Editing a nanobody against a DUF2249 domain-containing protein

The target, a DUF2249 domain-containing protein from unclassified Gammaproteobacteria, had this sequence: MRAKEITLDACDLEPPEPYELATAALKNLQPGEYVRLLIPRQPRILYPWLAEHSFMATTRRINDELFEIFIWAGHDTDTGSEINHMLK

The starting nanobody, with residues numbered sequentially, was: EVQLQESGGGLVQAGGSLRLSCAASGRTSSIFAMGWFRQAPGKEREFVAEILWFDGFKYYADSVKGRFTISRDNAKNTVYLQMNSLKPEDTAVYYCAASRDFYGDVDYWGQGTQVTVSS

All structures and effects on binding were predicted by computer, not measured.

The first variant changed D to W at position 55, F to L at position 57 and F to L at position 102, and was predicted to weaken binding greatly. In the starting nanobody, D55 hydrogen-bonded to target Y19, F57 lay against target P48, W49 and E52, and F102 nestled among target P18, Y19, P43 and I45. The variant could not be placed reliably on the target, so the damage could not be traced to one edit. The starting design remained the parent sequence.

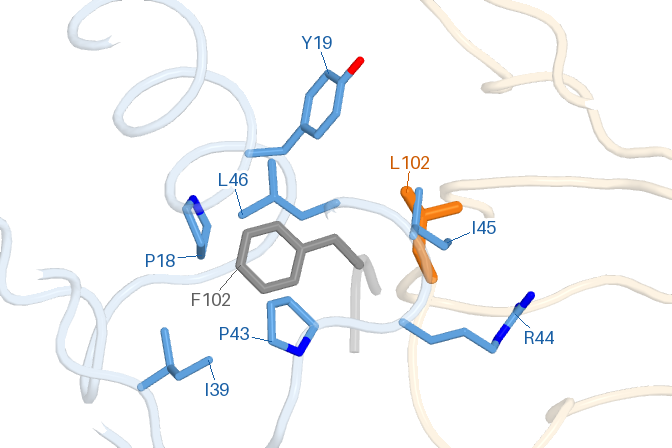
F to L at position 102, laid onto the parent's pose near target P18, Y19, P43 and I45, with the old side chain gray, the new one orange and target residues blue. Each close-up shows one of several predicted models, with close polar atoms joined by dashes; the text counts only contacts that most of the models share.

Changing L to V at position 52, in CDR2, was predicted to strengthen binding greatly. The leucine had touched target Y19 and I45, whereas the valine touched only Y19. A lost contact does not itself explain a gain, but the shorter side chain may have let neighboring residues settle more comfortably against the target. This variant became the parent sequence.

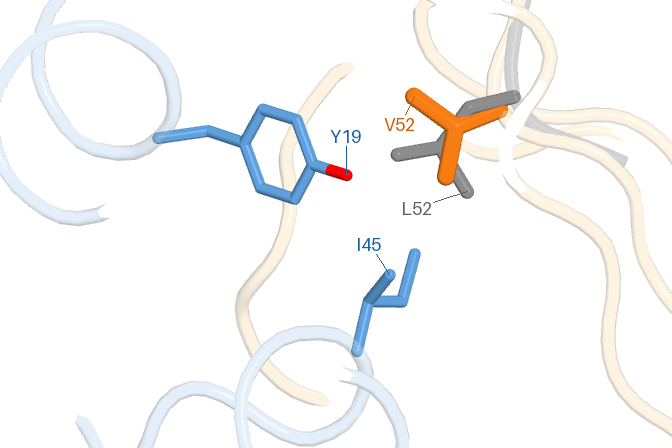
L to V at position 52, beside target Y19 and I45.

A variant with F to M at position 57, Y to F at position 59 and G to E at position 104 was predicted to bind much more weakly. M57 kept target W49 and reached H53 but left P48 and E52. F59 lay against target P48 and W49, lacking the hydroxyl that had bonded to R44. In CDR3, E104 made a backbone hydrogen bond with target Q42 in place of the glycine's bond to R44. Loosening the hold on R44 may have contributed, and the edits were discarded.

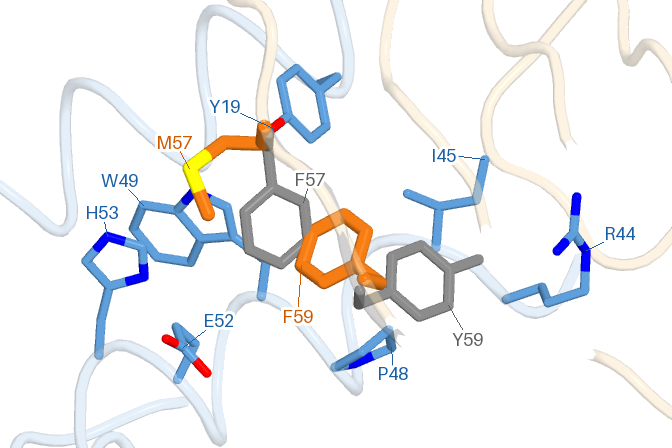
F to M at position 57 and Y to F at position 59, with target R44, P48, W49, E52 and H53.

Three edits, F to I at position 54, F to V at position 102 and D to E at position 105, were together predicted to strengthen binding. I54 covered target P16, Y19 and E20 as the phenylalanine had. V102 gave up target P18 but retained Y19, P43, I45 and L46, along with backbone hydrogen bonds to R44 and I45. The longer E105 formed a salt bridge with target R41, which the aspartate had only grazed in the parent. Their separate shares were unresolved here, and all three entered the parent sequence.

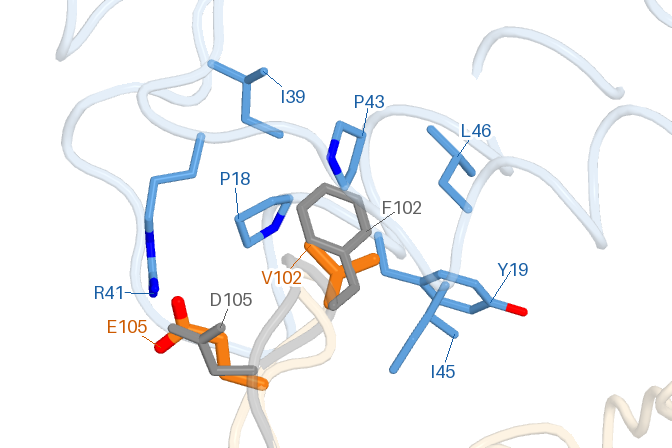
F to V at position 102 and D to E at position 105, with target Y19, R41, P43, I45 and L46.

The next variant carried K to A at position 58, S to V at position 99 and D to A at position 107, and it was predicted to strengthen binding. Positions 58 and 107 had no lasting contact with the target before or after, and V99 only brushed target I45, as the serine had. The contacts therefore did not explain the gain, although an effect on the nanobody's own loop conformations was possible. This variant became the parent sequence.

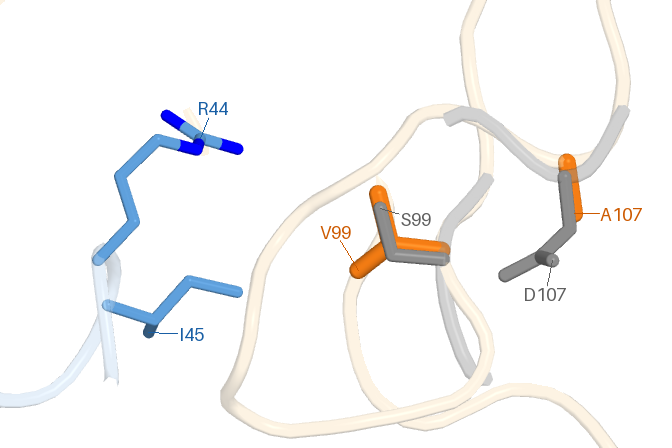
S to V at position 99 and D to A at position 107, with target R44 and I45.

Combining I to Y at position 54, F to V at position 57 and V to Q at position 99 was predicted to weaken binding sharply. No dependable model of the complex emerged. Valine may have been too short to span target P48, W49 and E52 as F57 had, but the bulkier residue near target Y19 or the polar one near I45 could also have mattered. The parent sequence was kept.

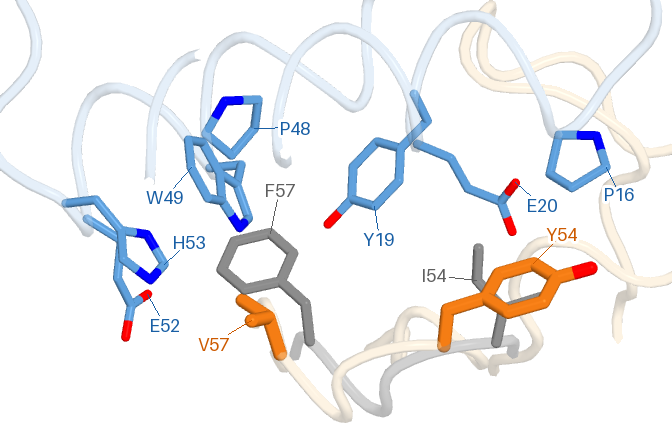
F to V at position 57 and I to Y at position 54, with target P16, Y19, E20, P48, W49 and E52.

Reverting V to F at position 102 was predicted to weaken binding. The ring regained target P18 and preserved the backbone hydrogen bonds, but lost side-chain contact with target I45. Because this edit stood alone, it showed that valine was favored over phenylalanine in this parent, perhaps because it fitted more closely beside I45. V102 stayed.

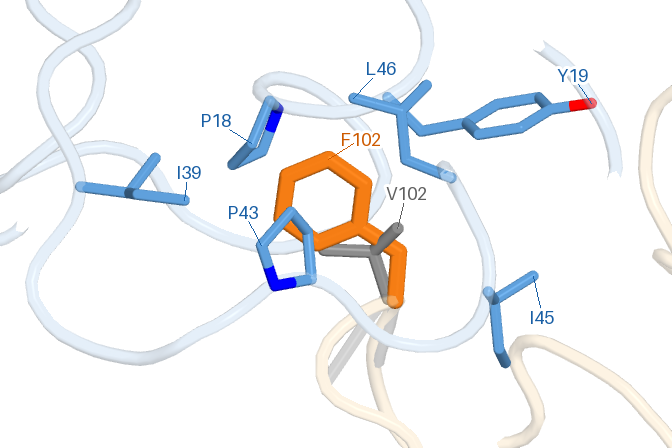
V to F at position 102, among target P18, Y19, P43, I45 and L46.

With F to K at position 57, Y to L at position 59 and V to W at position 102, predicted binding became far weaker. K57 formed a salt bridge with target E52 but left P48. L59 kept target P48 and lost I45. W102 reached target P18, A22 and L37 but also lost I45, which the nanobody's E50 now touched. A new charge pair and a deeper reach apparently did not make up for the disturbed packing around I45 and P48, and none of the edits was retained.

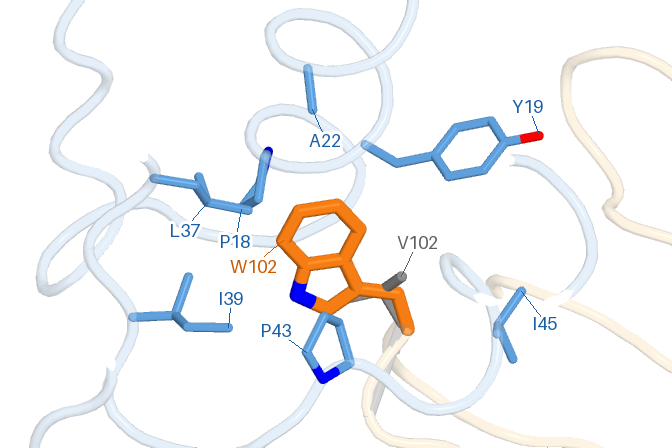
V to W at position 102, with target P18, Y19, A22, L37, P43 and I45.

Another variant changed I to V at position 54, D to T at position 55 and D to I at position 101. It was predicted to weaken binding substantially, and its position on the target was too uncertain to read new contacts. The edits removed two carboxylates, that of D55, which hydrogen-bonded to target Y19, and that of D101, which sat against target P15. Either loss might have been costly, and the parent sequence stood.

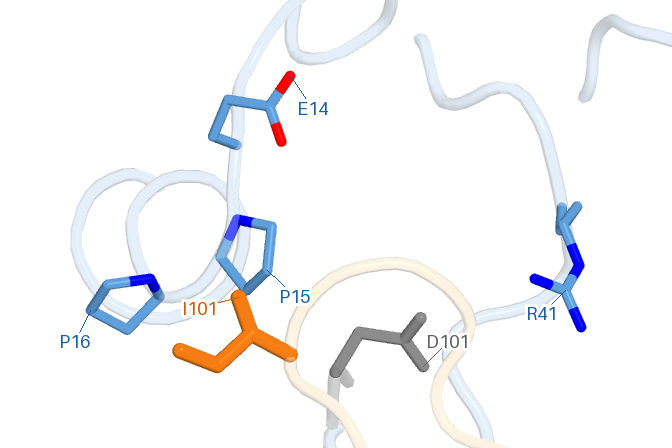
D to I at position 101, laid onto the parent's pose near target E14, P15, P16 and R41.

Changing W to L at position 53, I to V at position 54 and V to M at position 102 left predicted binding about the same. Neither residue at position 53 engaged the target consistently. V54 held target P16 and Y19 but not E20, while M102 traded side-chain contacts with target I45 and L46 for P18 and kept the backbone bonds. Unless opposing effects canceled, these positions tolerated other aliphatic residues, which suggested that V54 was not the main problem in the preceding variant. The parent sequence was unchanged.

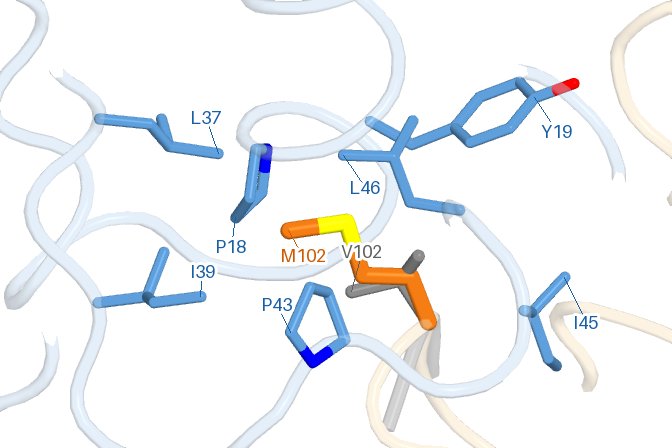
V to M at position 102, with target P18, Y19, P43, I45 and L46.

A large weakening of binding was predicted for V to Y at position 52, F to M at position 57 and G to E at position 104. The complex could not be modelled with confidence. Tyrosine may have crowded target Y19 at a site where valine had outperformed leucine. However, M57 and E104 had already appeared together in a much weaker variant, so Y52 could not be singled out. The edits were dropped.

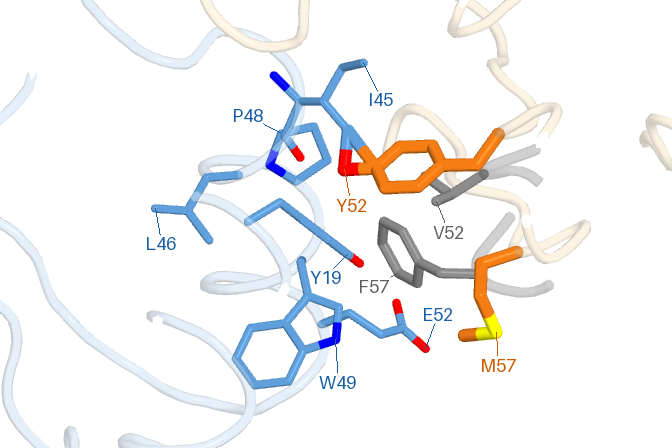
V to Y at position 52 and F to M at position 57, with target Y19, I45, P48, W49 and E52.

The variant with V to M at position 52, Y to M at position 103 and E to P at position 105 was predicted to bind far less strongly, and it had no trustworthy placement. In the parent, the ring of Y103 lay along target I39, P40, R41 and P43, a surface that methionine might cover poorly. E105 now only grazed target R41, but proline could have distorted CDR3, and M52 again put a longer side chain beside target Y19. The parent sequence was retained.

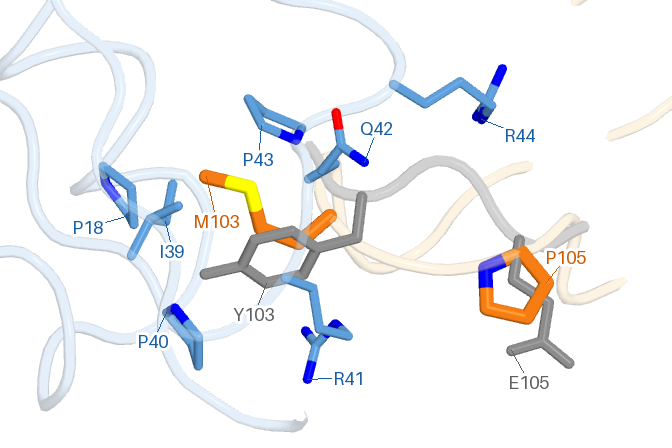
Y to M at position 103 and E to P at position 105, with target I39, P40, R41 and P43.

Editing Y to A at position 59, D to E at position 101 and Y to F at position 103 was predicted to weaken binding markedly. A59 lost target I45, E101 still touched target P15, and F103 added target P18 to the tyrosine's contacts. Unedited residues shifted too. The nanobody's V52 and F57 gained target I45, but I54 lost Y19, and V102 lost P43 and its backbone bond to I45. The edits seemed to have unseated the wider interface and were not carried forward.

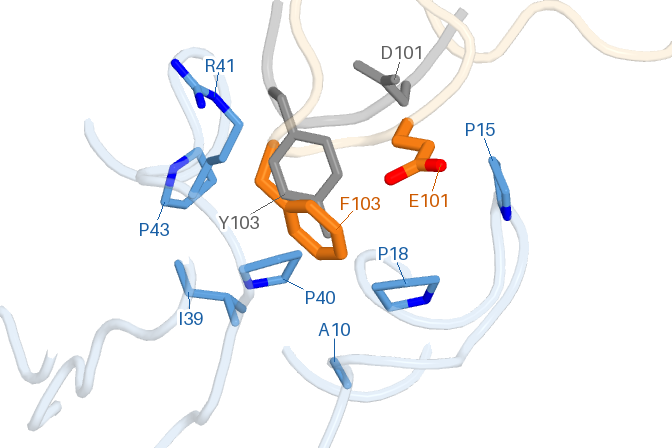
Y to F at position 103 and D to E at position 101, with target P15, P18, I39, P40, R41 and P43.

On its own, Y to W at position 103 was predicted to weaken binding. Tryptophan kept target I39, P40, R41 and P43 and added P18, so no lost contact explained the result. Like the earlier phenylalanine, it lacked the tyrosine hydroxyl and lay closer to P18, hinting that tyrosine's particular shape or polarity suited this surface. Y103 was kept.

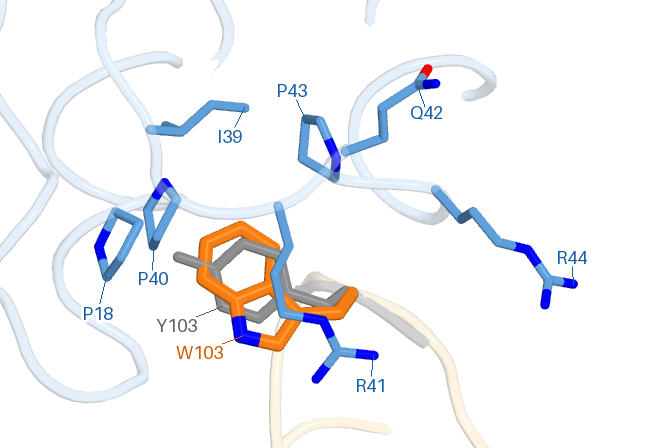
Y to W at position 103, with target P18, I39, P40, R41 and P43.

Exchanging R for K at position 100 was predicted to make little difference to binding. Both positively charged side chains only skimmed target P15, consistent with a place at the edge of the interface. The parent sequence kept R100.

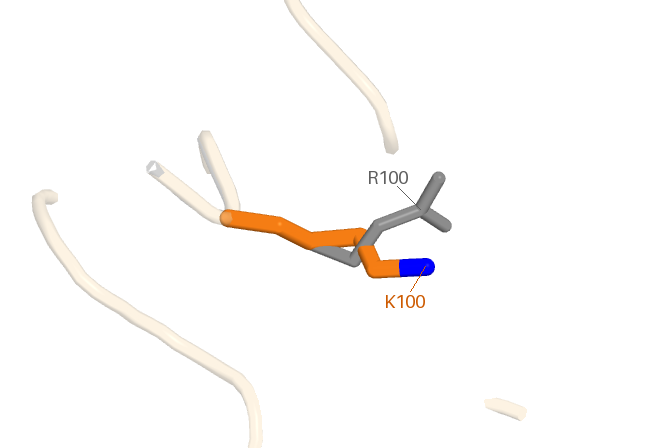
R to K at position 100, with no target residue close enough to be drawn.

Together, D to P at position 55, Y to V at position 59 and R to Y at position 100 were predicted to weaken binding severely. No reliable complex was obtained. Proline could not supply the side-chain hydrogen bond that D55 made to target Y19 and might have reshaped CDR2, while valine offered less surface to target I45 and P48 than Y59. The effect of Y100 could not be separated from these, and all three were discarded.

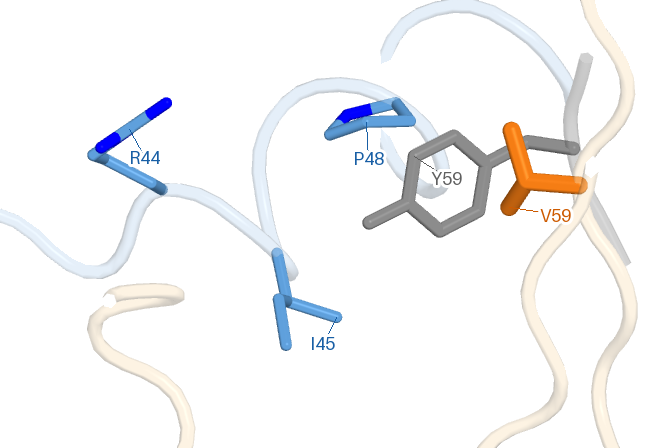
Y to V at position 59, with target R44, I45 and P48.

Predicted binding was essentially unchanged by V to T at position 99. Threonine, similar in shape but bearing a hydroxyl, rested against target I45 where valine had only brushed it. The closer contact brought no clear benefit, and V99 remained.

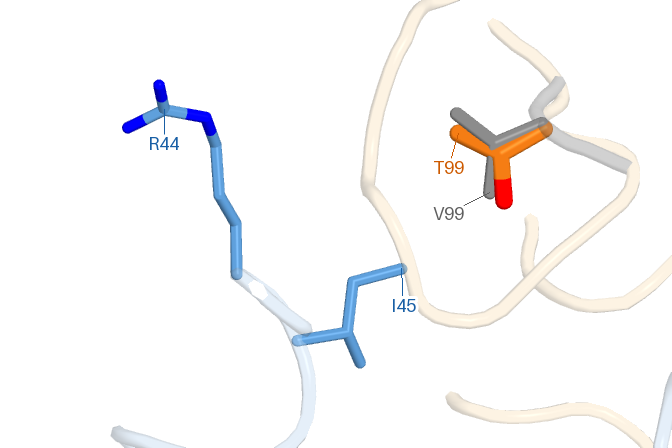
V to T at position 99, near target R44 and I45.

The best design overall was the fifth variant, which was predicted to bind far more strongly than the start and had a confidently modelled interface. It carried V52, I54, A58, V99, V102, E105 and A107 in this sequence: EVQLQESGGGLVQAGGSLRLSCAASGRTSSIFAMGWFRQAPGKEREFVAEIVWIDGFAYYADSVKGRFTISRDNAKNTVYLQMNSLKPEDTAVYYCAAVRDVYGEVAYWGQGTQVTVSS

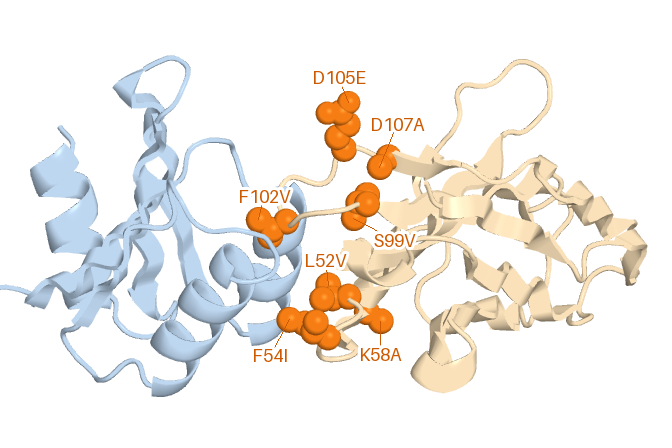
The final complex, with the target pale blue, the nanobody pale orange and side chains that differ from the start as orange spheres.

The predictions favored compact hydrophobic side chains around target Y19 and I45. Single edits supported valine over leucine at nanobody position 52 and valine over phenylalanine at position 102, whose backbone bonded to target R44 and I45. The nanobody's unedited F32 and an aliphatic residue at position 54 covered target P16 and Y19, while D55 hydrogen-bonded to Y19 and D101 met P15.

On either side of this center, the predictions favored aromatic residues: F57 against target P48, W49 and E52, Y59 against I45 and P48, and Y103 along I39, P40, R41 and P43. Every variant that replaced D55, F57, Y59, D101 or G104 was predicted to bind much more weakly, although each carried other edits, so these residues appeared worth keeping without being individually shown to be essential. Positions 99 and 100 accepted conservative changes. What the predictions disfavored was extra bulk at position 52, aromatic rings at position 102 and the replacement of Y103, even where the new side chain reached more of the target.